Biochemist: The target is diaminopimelate epimerase from Lachnospiraceae: MARQIIFHKYQGTENGFLIYDIRKNGGEMNDGLLHMIQSRNFGMDLDGILVGPYLIDGSLKMKLLDRQGNEVSMKKESADVPVSYMKEAGYLPGECPQMEQRPEKIYCWC

The starting binder is a nanobody, numbered sequentially along its chain: QVQLVESGGGLVQVGGSLRLSCVVSGSIGGINFLGWYRQAPGKRREMVADIVFTGGTFYAGSVKGRFTISRDNAKKTSYLQMNNVKPEDTGVYYCRLEESGDYWGQGTQVTVSS

Computed backbone of the complex, before any changes:
């Protein structure tokens, strides 16, 4: 049975991310979705997949996964992307001074 | 000490409507989510709807367009308006507060009958 999965696509000058919002999709990232991502080209070179938001110790956080699904550290030059996404998506108040580019919403059938 | 009390559950006819309420006693601060989850017999507890402290709403695909979550921060209350209910909406509905801690209510039964 096909279901619609929402990803957000962020493409910066030196980096690109898929963003999987667990709240908008109603569930966690899983191996099936990872295999789907690995088998498709979303029109970009991926540095990783941001998954979340998670509420951890009173703060909202997103986890970065590599293409194999392993959690990895954010590069310093991309560290503002999760916060900017969370402000744009309405999880956090305020404006991100660095946010000049909005993530594009894309839909995939799974 | 945080406590969550659900109300409004019961028997509802297919296609009917029901409104659930969840009142939070105690202090709520900072970043938080108020949510509604449900569990049918033999199944995992699943997210139905979620609302973040800023007012953003999120829904399971199975309830989009039929259910509406809202919150009244002054009353520390979340509401789940269930419209056009279906047999598969039957289950125990739990209120959840997600903040620095994770708190659940005792659950309220919703039974959809034909």
């Amino acid at each position: 049975m096909a279901r619609q999965i929402i990803f957000h696509k962020y493409q910066g000058t030196e980096n690109g991310f898929l963003i999987y919002d667990i709240r908008k999709n109603g569930g966690e990232m899983n191996d099936g979705l990872l295999h789907m991502i690995q088998s498709r080209n979303f029109g970009m070179d991926l540095d990783g997949i941001l998954v979340g938001p998670y509420l951890i110790d009173g703060s909202l956080k997103m986890k970065l996964l590599d293409r194999q699904g392993n959690e990895v550290s954010m590069k310093k030059e991309s560290a503002d992307v999760p916060v900017s996404y969370m402000k744009e998506a309405g999880y956090l108040p305020g404006e991100c001074p660095q946010m000049e580019q909005r993530p594009e919403k894309i839909y995939c059938w799974c | 000490q945080v406590q969550l009390v659900e109300s409004g559950g019961g028997l509802v006819q297919v296609g009917g409507s029901l409104r659930l309420s969840c009142v939070v006693s105690g202090s709520i601060g900072g970043i938080n989510f108020l949510g509604w989850y449900r569990q049918a017999p033999g199944k995992r507890r699943e997210m139905v709807a979620d609302i973040v402290f800023t007012g953003g709403t999120f829904y399971a695909g199975s309830v989009k367009g039929r259910f509406t979550i809202s919150r009244d921060n002054a009353k520390k209350t979340s509401y789940l308006q269930m419209n056009n209910v279906k047999p598969e909406d039957t289950g125990v509905y739990y209120c959840r507060l997600e903040e620095s801690g994770d708190y659940w209510g005792q659950g309220t039964q919703v039974t959809v009958s034909s």

Structural biologist: All structures and outcomes here are computed rather than measured, so real binding may differ.

Biochemist: In the binder, F33 in CDR1 packs against target R23, L60 and Y91, and F58 in CDR2 against target R23, K24 and Y91. Would F33P/F58I improve, impair or maintain binding?

Structural biologist: It is predicted to impair it severely, with no reliable bound arrangement. Losing two aromatic rings may strip away packing, and proline may distort the backbone, but their effects can't be separated. The starting design remains our baseline.

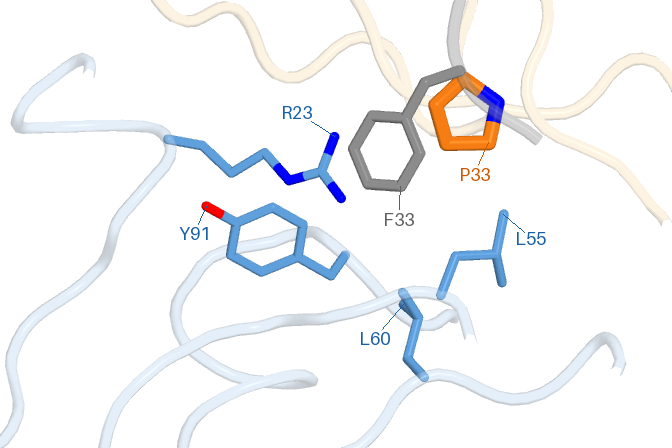
F33P laid onto the earlier design's pose, with the old side chain gray, the new one orange, and target R23, L55, L60 and Y91 blue. These views use one predicted model apiece and draw its polar contacts as dashes; the discussion ignores those that don't recur across predictions.

Biochemist: Binder G56, in CDR2, makes no consistent contact with the target. Does G56V raise binding?

Structural biologist: It does in the prediction. Valine rests against target G90, probably extending the interface where glycine has no side chain to offer. G56V joins the baseline.

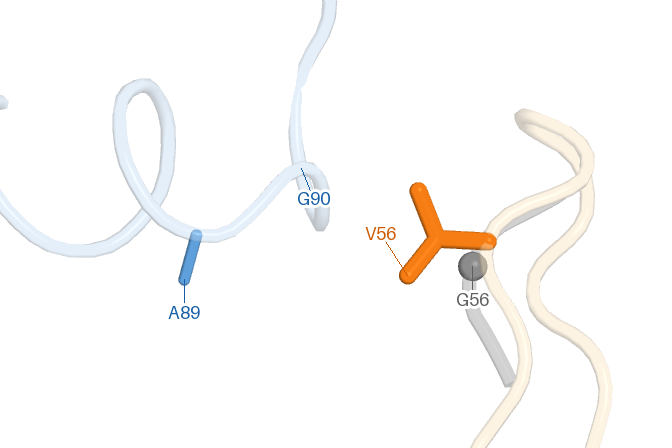
G56V with target A89 and G90.

Biochemist: Binder F33 now lies against target R23, L55, L60 and Y91. Is F33Q likely to hurt the interaction?

Structural biologist: Yes, it is expected to hurt badly, and the binder can no longer be placed with confidence. A flexible, polar amide is probably a poor match for those leucines and the tyrosine ring. F33 stays.

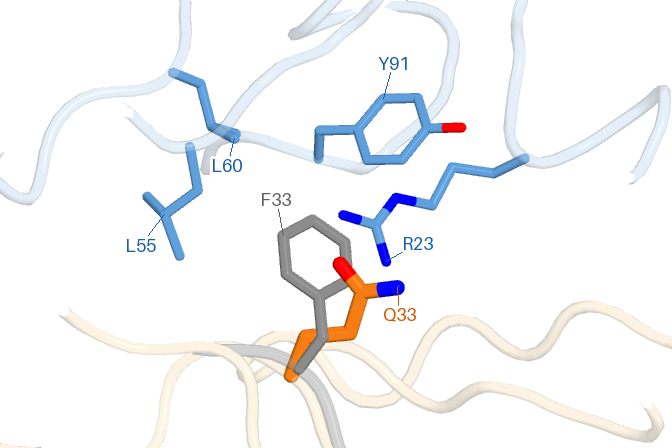
F33Q laid onto the earlier design's pose, with target R23, L55, L60 and Y91.

Biochemist: F33N puts a shorter amide in place of the ring touching those same four target residues. Should I worry about binding?

Structural biologist: Yes, it is predicted to worsen sharply, so the baseline holds. Again no convincing complex emerges, which suggests that shortening the amide does nothing to fix its mismatch with a largely nonpolar patch.

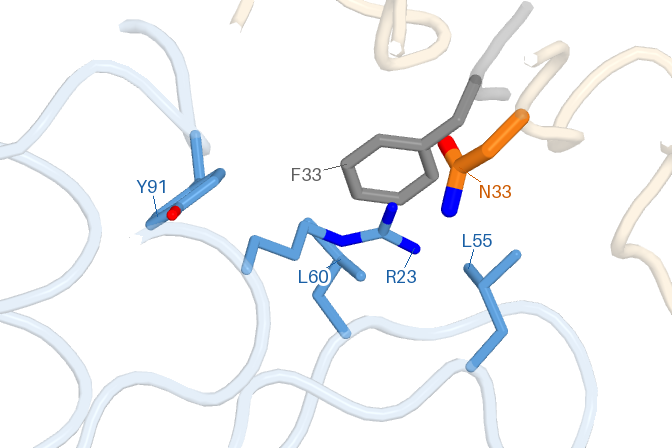
F33N with target R23, L55, L60 and Y91.

Biochemist: Binder I31, in CDR1, sits against target L55 and L60, while binder D50, in CDR2, forms a salt bridge with target R23. How should I31V/D50S compare with the baseline?

Structural biologist: Predicted binding is comparable, and the pair isn't adopted. Valine reaches both leucines, serine has no stable contact, and binder T54 picks up packing against target L92. Either the salt bridge contributes little or the other changes offset its loss.

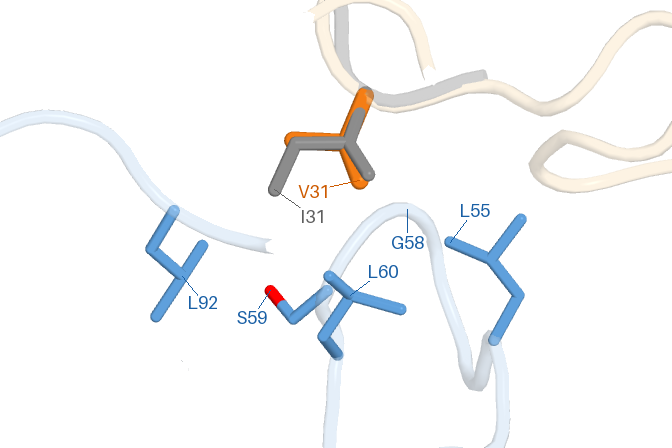
I31V with target L55, G58, S59, L60 and L92.

Biochemist: I31V/F33V trims two CDR1 side chains, both touching target L55 and L60, with the ring also reaching target R23 and Y91. Is this a gain-of-binding variant?

Structural biologist: Yes, it gains predicted binding, and both substitutions carry forward. Binder V31 keeps both leucines, while V33 only grazes target R23 and L55. Binder D50 and T54 gain packing against target R23 and L92, respectively. A compact nonpolar residue at 33 may let its neighbors settle closer, though this pair alone can't assign credit.

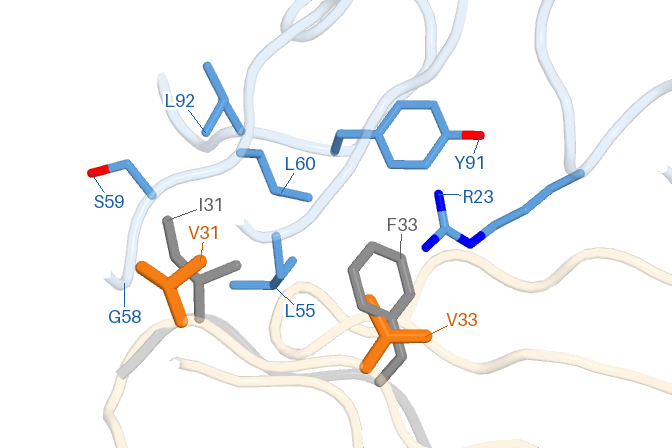
I31V/F33V with target R23, L55, G58, S59, L60, Y91 and L92.

Biochemist: Binder V31 contacts target L55 and L60, and binder D50 both packs and pairs its charge with target R23. Would V31Y/D50E improve, impair or maintain binding?

Structural biologist: It is expected to impair it greatly, so neither is kept. Glutamate preserves the salt bridge without the packing, and tyrosine merely skims target L55, G58, S59, L60 and L92. One or both may be too long to fit snugly.

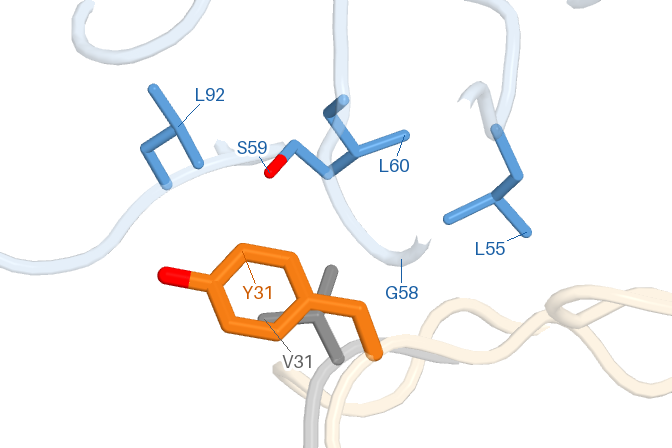
V31Y with target L55, G58, S59, L60 and L92.

Biochemist: D50S/E99S removes two binder charges: D50, bridged to target R23, and E99 in CDR3, which just brushes target L55. Does it raise binding?

Structural biologist: It does, as modelled, and becomes the baseline. Binder S50 lightly touches target R23, binder S99 grazes target L55 and G58, and binder V33 now packs against the arginine. So that salt bridge appears dispensable. Removing a charge beside a leucine may help too, but E99S isn't isolated here.

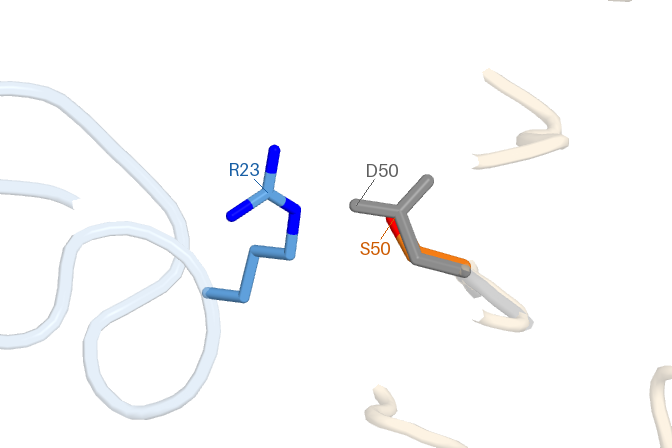
D50S with target R23.

Biochemist: In the binder's CDR2, V52 leans on target Y91, while T54 hydrogen-bonds to the backbone of target G90 and contacts target L92. Is V52L/T54L likely to hurt the interaction?

Structural biologist: Yes, the predicted loss is large, and the baseline stands. Binder L52 still meets target Y91, and binder L54 meets target L92 and P93, but the hydrogen bond is gone. Binder V33 and framework M47 also lose their packing against target R23, as does binder E98 against target L55. The added bulk may push the surfaces apart.

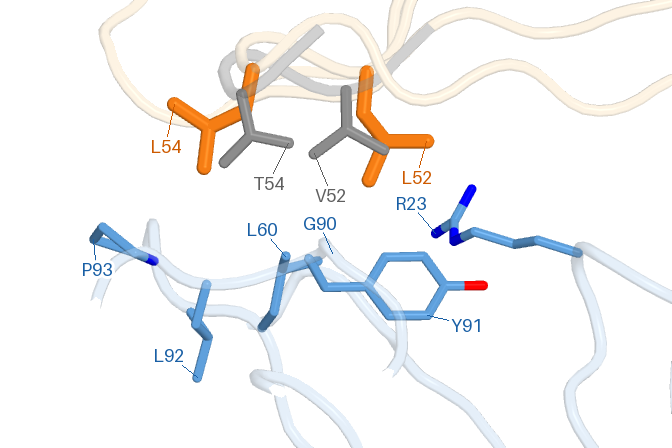
V52L/T54L with target R23, L60, G90, Y91, L92 and P93.

Biochemist: Binder V33 rests against target R23, which binder S50 only brushes. Should I worry about V33Y/S50D?

Structural biologist: Yes, binding is predicted to worsen greatly, with no dependable placement on the target, so both are dropped. Since aspartate at 50 is compatible with earlier baselines, I suspect the bulky tyrosine, although the pair doesn't prove it.

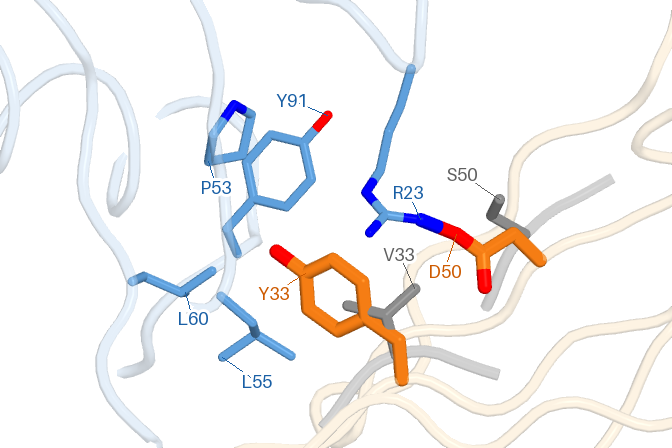
V33Y/S50D with target R23, P53, L55, L60 and Y91.

Biochemist: Binder S99 has glancing contacts with target L55 and G58. What is expected of S99N relative to the baseline?

Structural biologist: Comparable predicted binding, so serine stays. Asparagine just brushes target L55, and exchanging small polar residues at such a loose contact probably changes little.

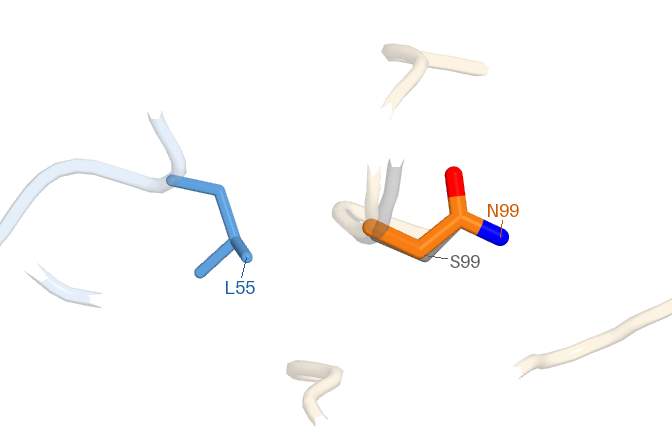
S99N with target L55.

Biochemist: S50A/S99R replaces the binder serine grazing target R23 and the one grazing target L55 and G58. Should it count as a gain-of-binding variant?

Structural biologist: No, it loses predicted binding and is set aside. Alanine still skims target R23, and the new arginine skims target L55. Those contacts don't explain the loss or show which substitution causes it.

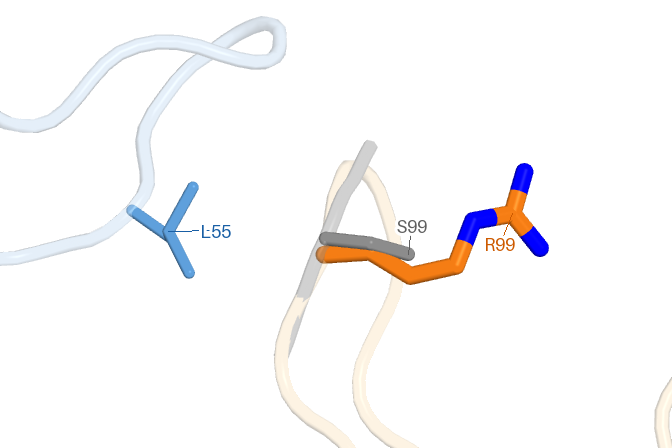
S99R with target L55.

Biochemist: V33F restores the binder's original ring where valine now meets target R23. Would that improve, impair or maintain binding?

Structural biologist: It is predicted to impair it heavily, so valine stays. Phenylalanine reaches target R23, L55, L60 and Y91, but binder M47 and E98 lose their packing against target R23 and L55, respectively. The ring seems to make its contacts at its neighbors' expense. This single substitution isolates a preference for valine over phenylalanine in the present baseline.

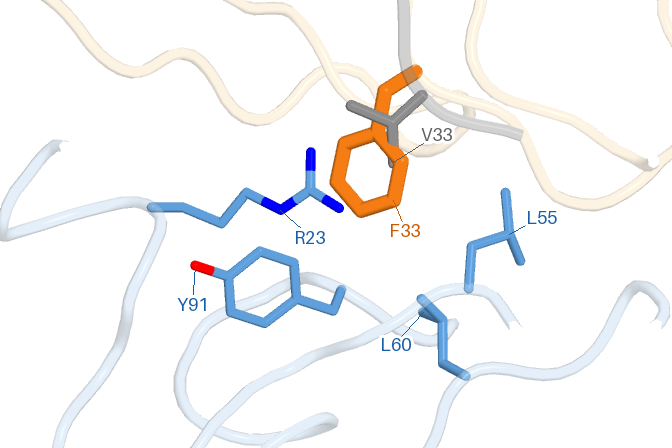
V33F with target R23, L55, L60 and Y91.

Biochemist: Binder F58 lies against target R23, K24 and Y91, and binder S99 lightly touches target L55 and G58. Does F58Y/S99Y raise binding?

Structural biologist: It doesn't; computed binding falls steeply, and the baseline is unchanged. Binder Y58 keeps those partners and adds a hydrogen bond to the backbone of target A89. Binder Y99 only brushes target L55, and binder V31 loses its packing against that leucine. Disturbing the leucine patch may outweigh the new bond, but either substitution could be responsible.

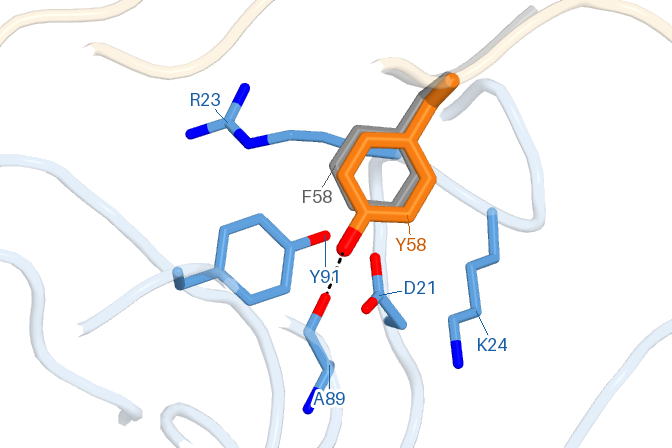
F58Y with target D21, R23, K24, A89 and Y91.

Biochemist: Binder F53, in CDR2, rests on target P93. Is F53Y likely to hurt the interaction?

Structural biologist: No, the predicted interaction stays about the same, and F53 is retained. Tyrosine makes light contact with target L60, Y91, L92 and P93, perhaps trading one firm contact for several loose ones.

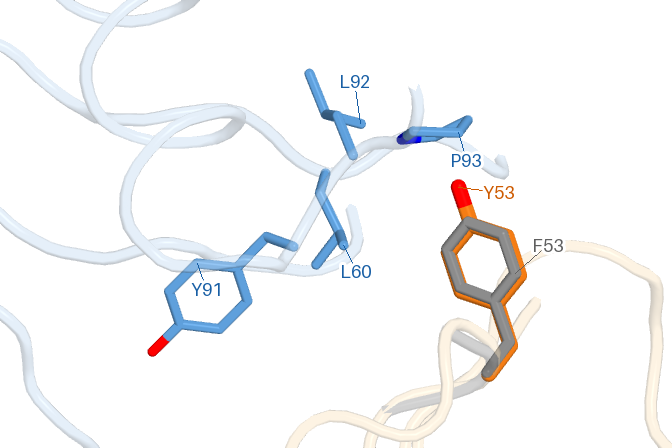
F53Y with target L60, Y91, L92 and P93.

Biochemist: V33S puts a small polar side chain where the binder's valine packs against target R23. Should I be concerned?

Structural biologist: Yes, binding is predicted to worsen, so it isn't adopted. Serine hydrogen-bonds to target R23, while target G58 gains packing from binder V31 and a backbone-to-backbone hydrogen bond with binder S99. However, binder M47 no longer packs against the arginine. The new bonds apparently don't repay the lost nonpolar contact around it.

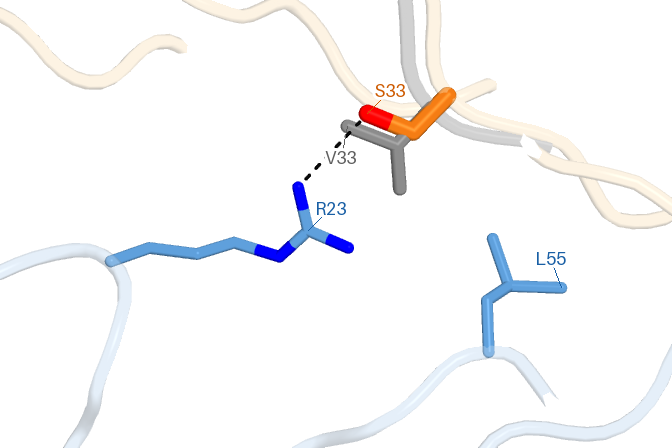
V33S with target R23 and L55.

Biochemist: V33Q replaces that same valine next to target R23. How should it fare against the baseline?

Structural biologist: Predicted binding is greatly impaired, with no trustworthy bound structure, and the baseline holds. Glutamine fares poorly whether it replaces phenylalanine or valine, suggesting that its length and polarity don't suit this site.

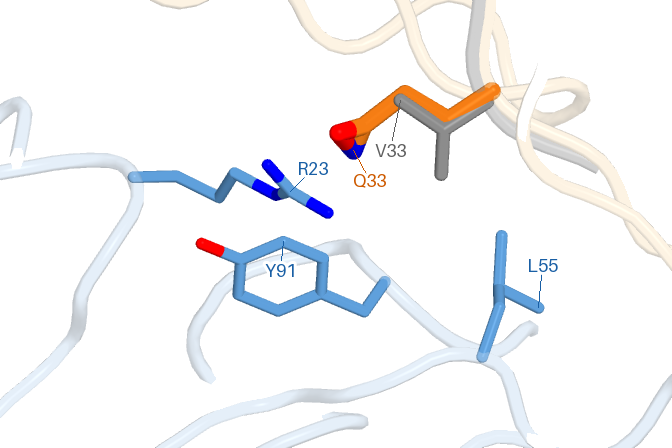
V33Q with target R23, L55 and Y91.

Biochemist: Binder F58 contacts target R23, K24 and Y91, while binder S100, in CDR3, grazes target G58. Is F58W/S100L a gain-of-binding variant?

Structural biologist: No, it is predicted to bind far worse and isn't kept. Tryptophan packs against target K24 and Y91 and hydrogen-bonds to the latter, while leucine skims target D57 and G58. Target R23 loses packing from binder positions 33, 47 and 58. The larger ring may disrupt that cluster, though S100L could also contribute.

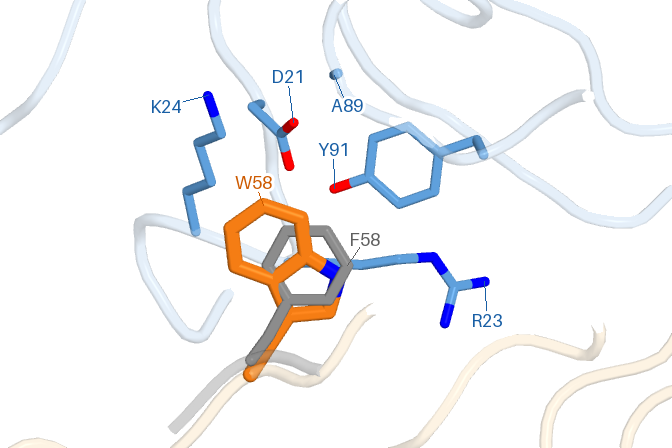
F58W with target D21, R23, K24, A89 and Y91.

Biochemist: Which design comes out best overall?

Structural biologist: The one carrying I31V/F33V/D50S/G56V/E99S. It is predicted to bind far better than the starting nanobody, with a confidently modelled interface. Its sequence is: QVQLVESGGGLVQVGGSLRLSCVVSGSIGGVNVLGWYRQAPGKRREMVASIVFTGVTFYAGSVKGRFTISRDNAKKTSYLQMNNVKPEDTGVYYCRLESSGDYWGQGTQVTVSS

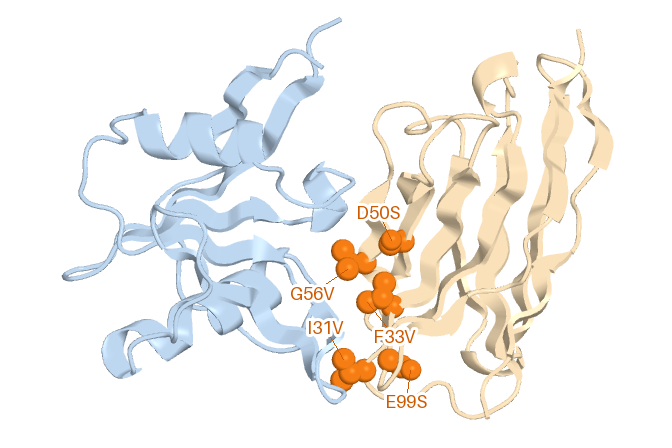
The whole final complex, with the target pale blue, the binder pale orange, and side chains that differ from the start as orange spheres.

Biochemist: What does this target want from a binder?

Structural biologist: The predictions favor surrounding target R23 with binder V33, M47 and F58, plus a salt bridge from binder E98. That suits arginine, which has a hydrocarbon stem as well as a charged tip. A second salt bridge from binder position 50 appears unnecessary. Nearby, binder V31 covers target L55 and L60, with binder E98 also touching the former. The roles of binder M47 and E98 rest on contacts alone, since neither is varied.

Along the target loop from G90 to P93, the predictions favor a close fit from CDR2. Binder V52 and F58 meet the tyrosine, F53 meets the proline, and V56 adds packing at the glycine, whose backbone hydrogen-bonds with binder T54. Tyrosine is tolerated at binder position 53, and either serine or asparagine serves at 99.

The clearest preference is for compact, nonpolar valine at binder position 33, where phenylalanine and polar residues do worse. The predictions also discourage extra bulk at binder positions 31, 52, 54 and 58, and large residues at 99, though that evidence comes from paired substitutions. Above all, they favor preserving the neighbors' packing over winning an extra contact or hydrogen bond at one position.